# Editing a minibinder against the sulfurtransferase TusA

The starting design was a 64-residue minibinder that laid a three-stranded sheet across a mostly helical face of TusA from Litorivicinus lipolyticus. All structures and outcomes here were computed rather than measured, with changes in binding reflecting how a structure prediction model judged each interface.

Target sequence: MIIGMIDSEQGTKTLNTHGTWCPEPISLLSEAIDSMAPGQQIQLLCSDPAALRDVPKYCAALGHRLLQTDQDSDMNSCFLIQIK

Starting binder: SSHLYKHIIMGRREGDSWEVKAAVRDENGRRVSPELKADIIRRVVEELRELPDEFVQEGRIRIN

Structure prediction before any mutation:
Amino acid sequence: MIIGMIDSEQGTKTLNTHGTWCPEPISLLSEAIDSMAPGQQIQLLCSDPAALRDVPKYCAALGHRLLQTDQDSDMNSCFLIQIK
Amino acid sequence: SSHLYKHIIMGRREGDSWEVKAAVRDENGRRVSPELKADIIRRVVEELRELPDEFVQEGRIRIN
Repeated sequence: MIIGMIDSEQGTKTLNTHGTWCPEPISLLSEAIDSMAPGQQIQLLCSDPAALRDVPKYCAALGHRLLQTDQDSDMNSCFLIQIK
Repeated sequence: SSHLYKHIIMGRREGDSWEVKAAVRDENGRRVSPELKADIIRRVVEELRELPDEFVQEGRIRIN
């Protein structure tokens, strides 16, 4: 699994954090957000089960909008986030 | 000279203590030593006057 940012043709960035554990997925998300403008969207891919609790809390605390959460398993989750 | 560090601290009160998850990065986005990380977490938490049972703190702190 490659950790990093992948842009899509539709302009939504994808950040893959599989293989990392909290708070590392959130730290990587925060770094990616620093280079993004308000209104842009990012798709965050996580394998840490703690992300299911921690990502919504981070978004709420920082004012980013969590648009969608998808989960295949405890170890495979996806979050669509709109930057404030 | 001084250096600027970015921190993310997620805390939850557990009885008489706190469970903390934190990350600290330098200006180049690199992780810092465990000792410096602990020092920065202490500095940030000490500046907060009153903490809710669960909190998220993100910010930057300059260390001389």

On the binder's first strand, K6 hydrogen-bonded to target S30 and formed salt bridges with target E31 and D34, while I8 and M10 lay against target I26. On the second strand, K21 paired with target D54 and R25 with target E24, which the binder's loop residue R31 also reached. The third strand placed E54, V56 and E58 along the target helix spanning K57 to L62, and set R60 against target D34.

Each mutant was made from the best design so far, called the template, and compared with it.

## 1. M10L+K21R

Binder M10 rested on target I26 and D54, and binder K21 lay against target P23 while pairing with target D54. Together, the edits were expected to hurt, and neither was kept. L10 still touched target D54 but no longer reached I26. R21 preserved the lysine's contacts and added target C22, but brought its positive charge near target R53. Either the lost packing or the repulsion could have contributed.

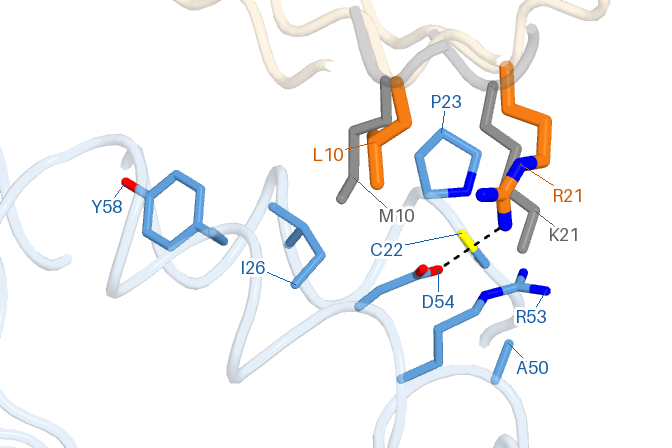
M10L and K21R near target C22, P23, I26, R53 and D54, with old side chains in gray, new ones in orange and target residues in blue. Each close-up shows one of several predicted models, with close polar atoms joined by dashes; the text counts only contacts that most of the models share.

## 2. E54K+E58L

Binder E54 formed a salt bridge with target K57, while binder E58 hydrogen-bonded to target S30 and Y58 and leaned on L62. This mutant was expected to be a far weaker binder. It could not be placed reliably on the target. Plausibly, the new lysine repelled target K57 and the leucine could not replace the glutamate's hydrogen bonds.

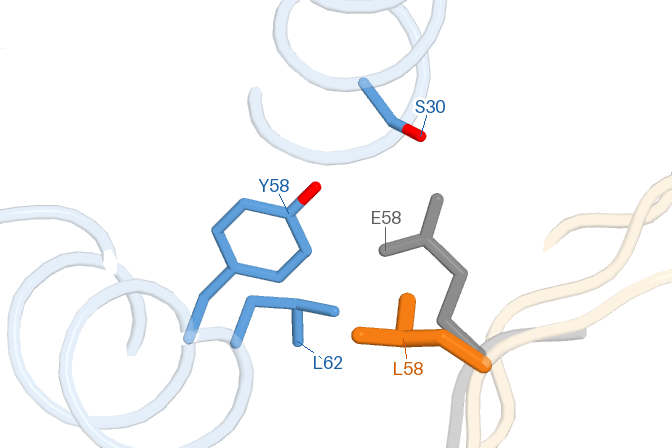
E58L beside target S30, Y58 and L62.

## 3. K6N

Binder K6 engaged both the backbone and side chain of target S30, along with the target's acidic E31 and D34. Changing it alone was expected to hurt badly, and no dependable pose emerged. Asparagine is neutral and much shorter than lysine, so it probably lacked the charge and reach to tie these groups together.

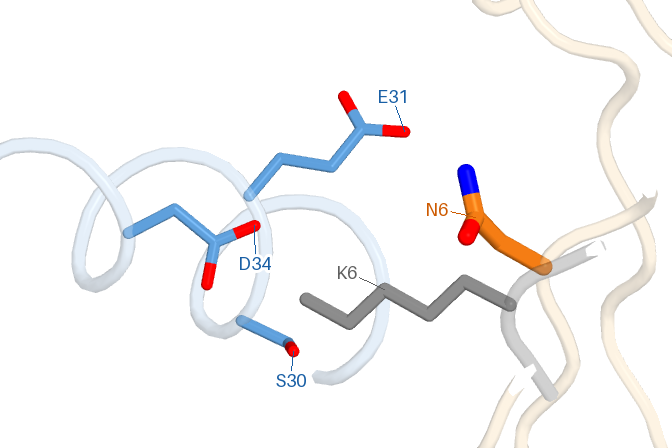
K6N with target S30, E31 and D34.

## 4. R31M+E54L+R60A

Binder R31, E54 and R60 formed salt bridges with target E24, K57 and D34, respectively. The result was expected to be a much weaker binder, and its position on the target was uncertain. Nonpolar side chains presumably made poor partners for these charges, though the cost of each edit could not be separated.

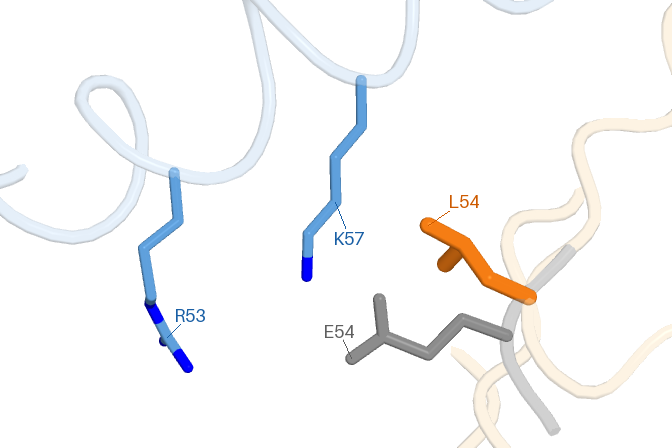
E54L next to target R53 and K57.

## 5. I8D+E58R+R60N

Binder I8 sat against target I26 and S27, E58 bonded to target S30 and Y58, and R60 paired with target D34. These edits were expected to hurt severely. With no trustworthy complex to inspect, the suspects were chemical: an acid beside a hydrophobic residue, a hydrogen-bond acceptor turned donor, and a missing charge pair.

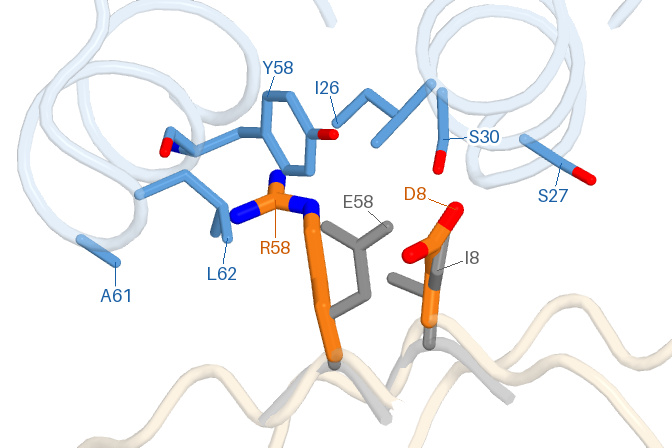
I8D and E58R among target I26, S27, S30, Y58 and L62.

## 6. K21R+E35S+Q57Y

Binder K21 contacted target P23 and D54, whereas E35 in the binder's helix and Q57 in its third strand had no consistent partner on the target. The combination was expected to help, and it became the template.

R21 kept the lysine's contacts despite approaching target R53, and neither of the other new residues engaged the target. Elsewhere, binder E58 was no longer close to the like charge of target D34, although binder R12 now approached target K57. These mixed changes did not clearly explain the gain or single out an edit.

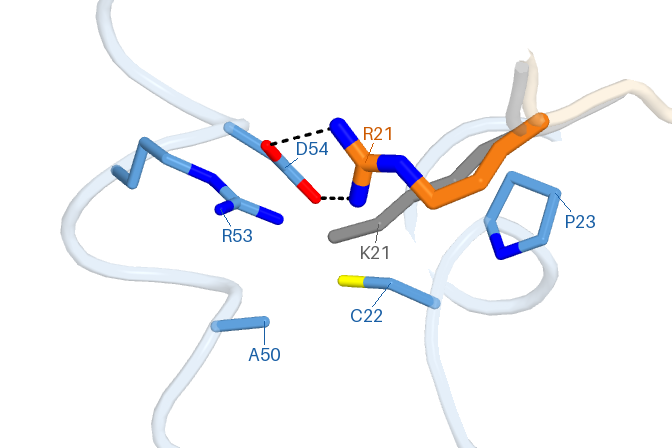
K21R with target C22, P23, R53 and D54.

## 7. M10L

In the new template, binder M10 touched only target D54. Leucine was expected to give a stronger binder, and the edit was carried forward. L10 lay against both P23 and D54 of the target. Binder R21 gained contact with target C22, giving up its salt bridge to target D54, and the like-charge encounters of R21 with target R53 and R12 with target K57 disappeared.

Better packing around the proline and less repulsion may have accounted for the gain. Context mattered, since M10L+K21R had been expected to hurt in mutant 1, which lacked only E35S and Q57Y.

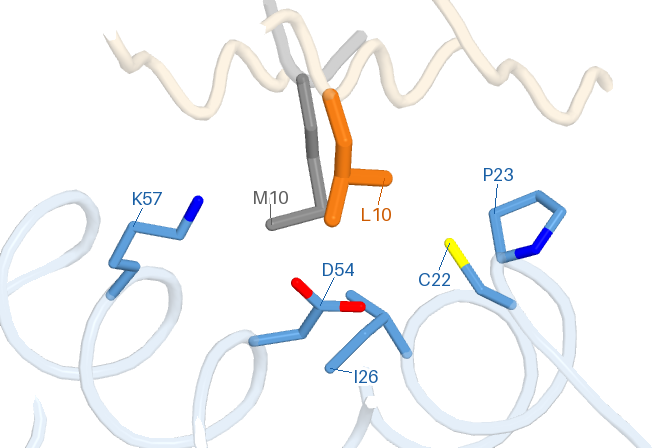
M10L near target C22, P23, I26 and D54.

## 8. I8R+G29A+R31E

Binder I8 covered target I26 and S27, G29 grazed target E31, and R31 paired with target E24. A far weaker binder was expected, with no settled docking position. Arginine probably suited the hydrophobic contact poorly, and reversing the charge at binder position 31 would have set one acid against another.

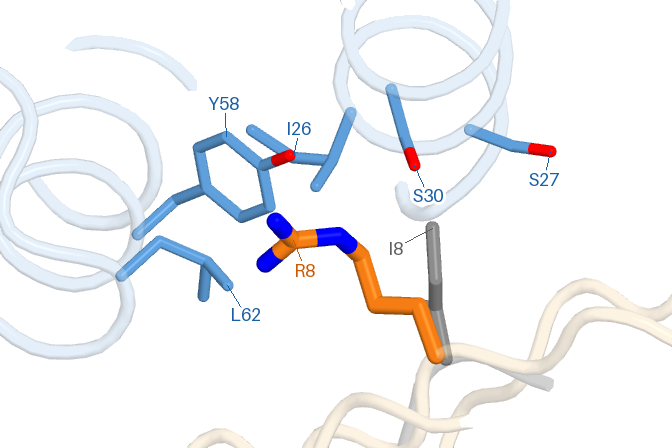
I8R with target I26, S27, S30, Y58 and L62.

## 9. K6R+L10F+V56F

Binder K6 held target S30, E31 and D34, L10 touched target P23 and D54, and V56 nestled among target K57, Y58 and A61. Enlarging all three was expected to hurt greatly. The modelled arrangement was unreliable, but the aromatic rings may have been too bulky, and arginine's broad tip may not have fitted the lysine's site.

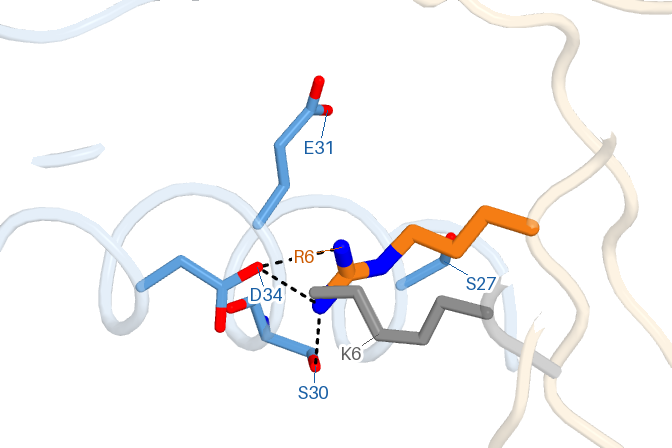
K6R beside target S27, S30, E31 and D34.

## 10. E58K

Binder E58 hydrogen-bonded to target S30 and Y58 and touched L62. Reversing its charge was expected to produce a much weaker binder.

K58 retained the contacts with target S30 and L62 and formed a salt bridge to target D34, but lost the bond to target Y58. Meanwhile, binder K6 lost its hold on target S30 and D34. The new lysine appeared to compete with K6 for the same partners, so the added salt bridge came at the expense of an existing network.

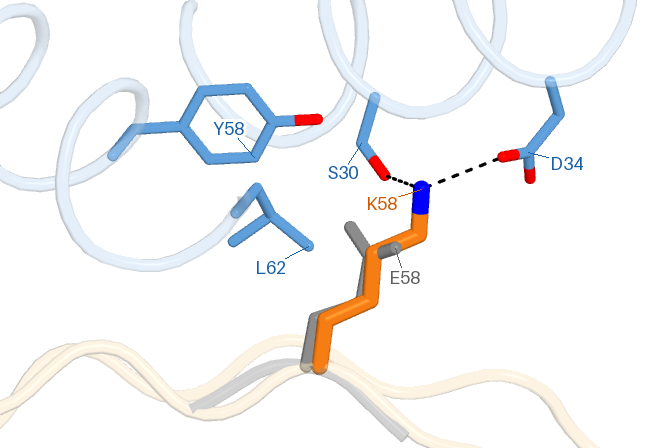
E58K with target S30, D34, Y58 and L62.

## 11. A23T+R25A

Binder A23 only brushed target P23 and S27. Binder R25 did more, pairing with target E24, hydrogen-bonding to S27 and lying against E31. The pair of edits was expected to hurt substantially and left the pose unresolved. Removing the arginine's contacts was the likelier cause, though crowding by threonine could not be excluded.

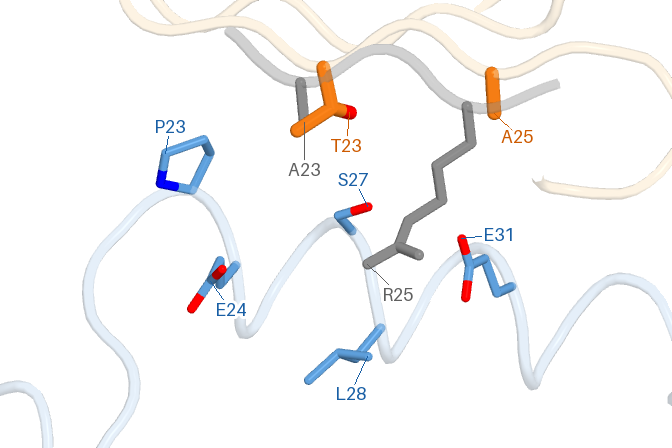
A23T and R25A near target P23, E24, S27 and E31.

## 12. K6R+E54D+V56N

Binder K6 bridged target S30, E31 and D34, while binder E54 and V56 both met target K57, with the valine also reaching Y58 and A61. Although every charge was preserved, this mutant was expected to be a far weaker binder. No convincing complex was predicted. Altered reach could have disrupted the salt bridges, and asparagine may have been too polar for the valine's place.

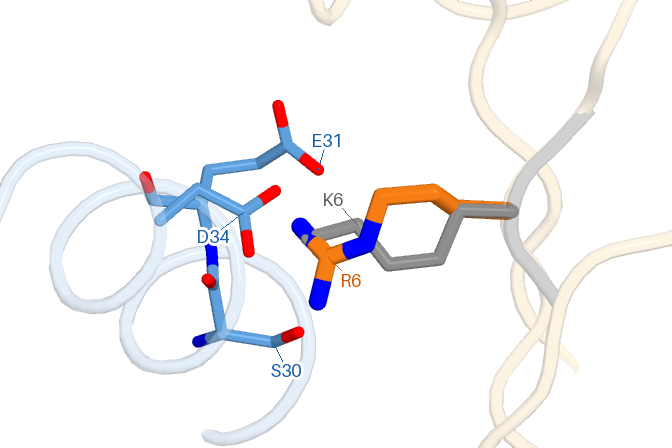
K6R alongside target S30, E31 and D34.

## 13. S33D+K37F

Neither S33, in a binder loop, nor K37, in the binder's helix, made lasting contact with the target. These edits were expected to help, and both entered the template. The new side chains also stayed off the interface, but binder I8 extended its packing to target S30. A small adjustment of the fold may have been responsible, though the contacts offered no direct explanation.

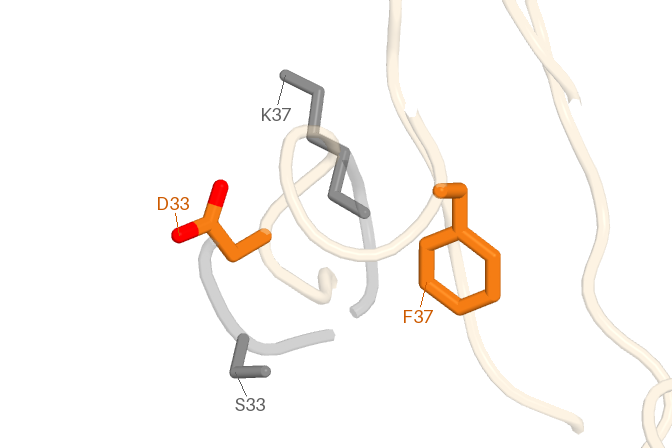
S33D and K37F on the binder, with no target residue near enough to draw.

## 14. K6L

Binder K6 still made its hydrogen bonds to target S30 and salt bridges to target E31 and D34. Leucine was expected to hurt sharply. L6 found no stable partner, and neighbouring binder H7 engaged target S27 and S30 instead. Binder I8, R21 and R25 lost their packing against target S30, C22 and E31, respectively. As with K6N, removing the long, charged side chain seemed to unsettle the wider interface.

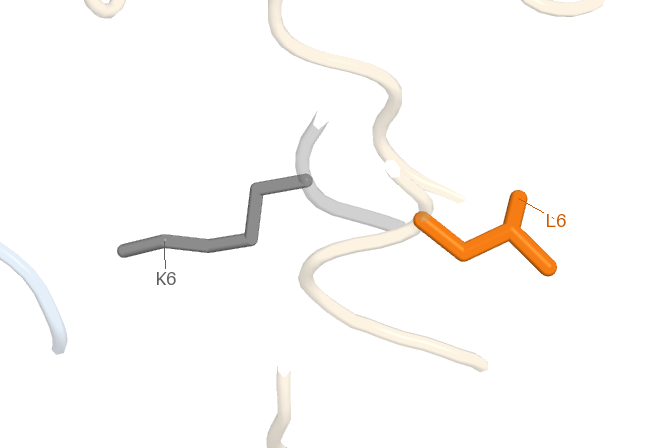
Close-up of K6L on the binder.

## 15. E47R+G59F

Binder E47 lay in the helix and G59 in the third strand, both without regular target contacts. This mutant was expected to be a weaker binder and was set aside. Neither replacement engaged the target, so the contacts did not explain the loss. An effect on the binder's own fold was possible.

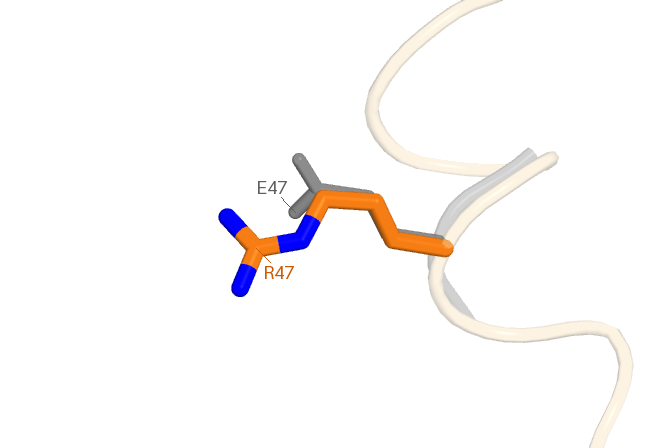
E47R, with no target residue within drawing range.

## 16. R49M

R49 was another binder helix residue with no persistent target partner. Methinine's near match in length came without the charge, and the edit was expected to leave binding about the same, so the template was retained. M49 also stayed clear of the target, suggesting that the interface had little use for this charge.

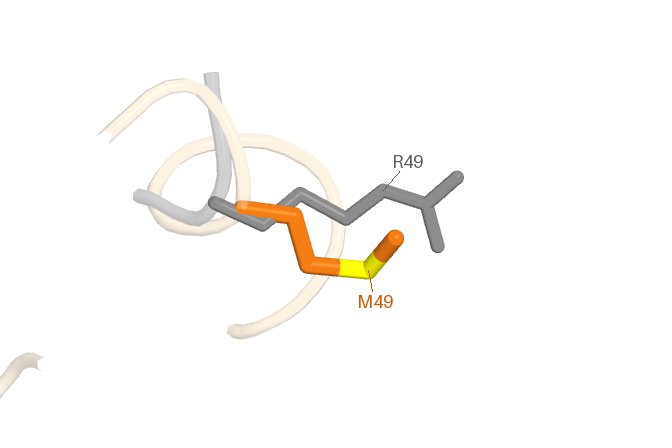
Close-up of R49M on the binder.

## 17. R43E

Binder R43 likewise sat in the helix, outside the interface. Its charge reversal was expected to make little difference and was not adopted. E43 gained no target contact, which probably explained the tolerance.

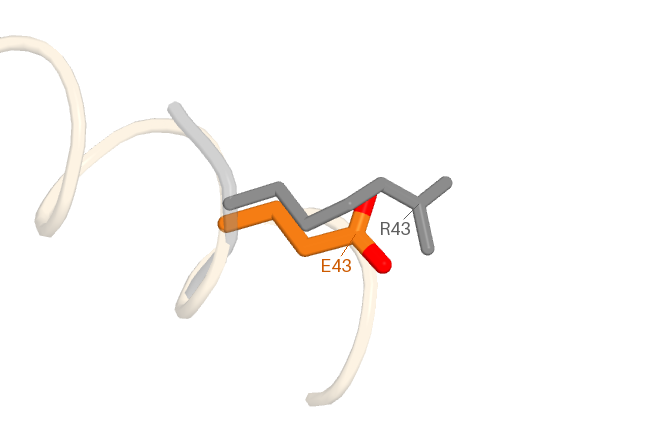
The binder's R43E edit in close-up.

## 18. K6Q+R12Y

Binder K6 linked target S30, E31 and D34, while binder R12 lay against the similarly charged target R53. The mutant was expected to be a much weaker binder, and its placement was uncertain. Any relief of repulsion at position 12 was probably outweighed by losing the lysine's charge, consistent with K6N and K6L, although tyrosine may have had its own cost.

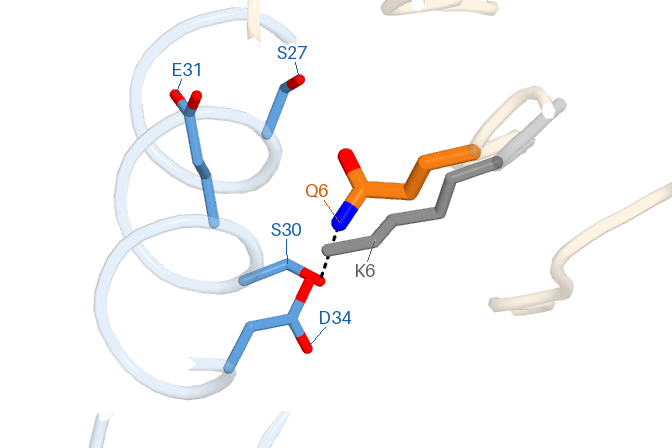
K6Q with target S27, S30, E31 and D34.

## The final design and what the target favors

Mutant 13 was the best overall. It carried M10L+K21R+S33D+E35S+K37F+Q57Y and was expected to be a far stronger binder than the starting design, with a confidently predicted interface.

Final binder: SSHLYKHIILGRREGDSWEVRAAVRDENGRRVDPSLFADIIRRVVEELRELPDEFVYEGRIRIN

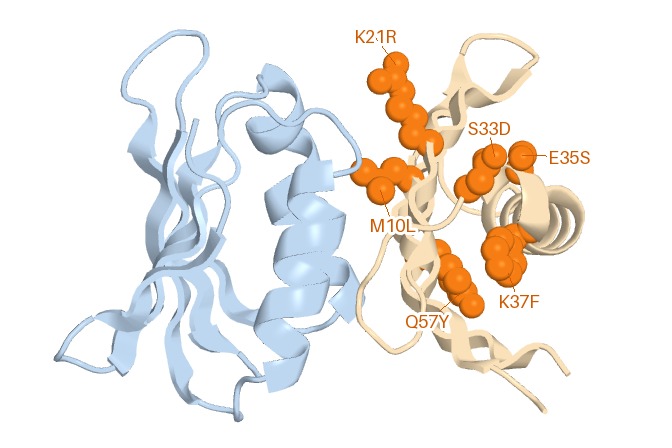
The final complex, with the target in pale blue, the binder in pale orange and side chains that differ from the start as orange spheres.

The predictions favored a sheet with modestly sized hydrophobic residues surrounded by well-matched polar ones. The clearest requirements, each tested by single edits, were lysine at binder position 6, facing target S30, E31 and D34, and glutamate rather than lysine at 58, bonding to target S30 and Y58.

Packing came from binder I8 on target I26, S27 and S30, V56 on target K57 and Y58, and L10 and R21 around target P23. That last pair was favored only alongside E35S and Q57Y. Around this patch, the predictions favored arginines at binder positions 25 and 31 for target E24, arginine at 60 for target D34, and glutamate at 54 for target R53 and K57. Evidence for these charge pairs, and for I8 and V56, came only from combined edits.

Positions outside the interface were worth varying, since edits there could raise, lower or preserve predicted binding. At the interface, the predictions argued against neutralizing binder K6 or placing a competing positive charge at 58 and, less certainly, against charging position 8, putting bulky rings at 10 and 56, or stripping away the surrounding salt bridges.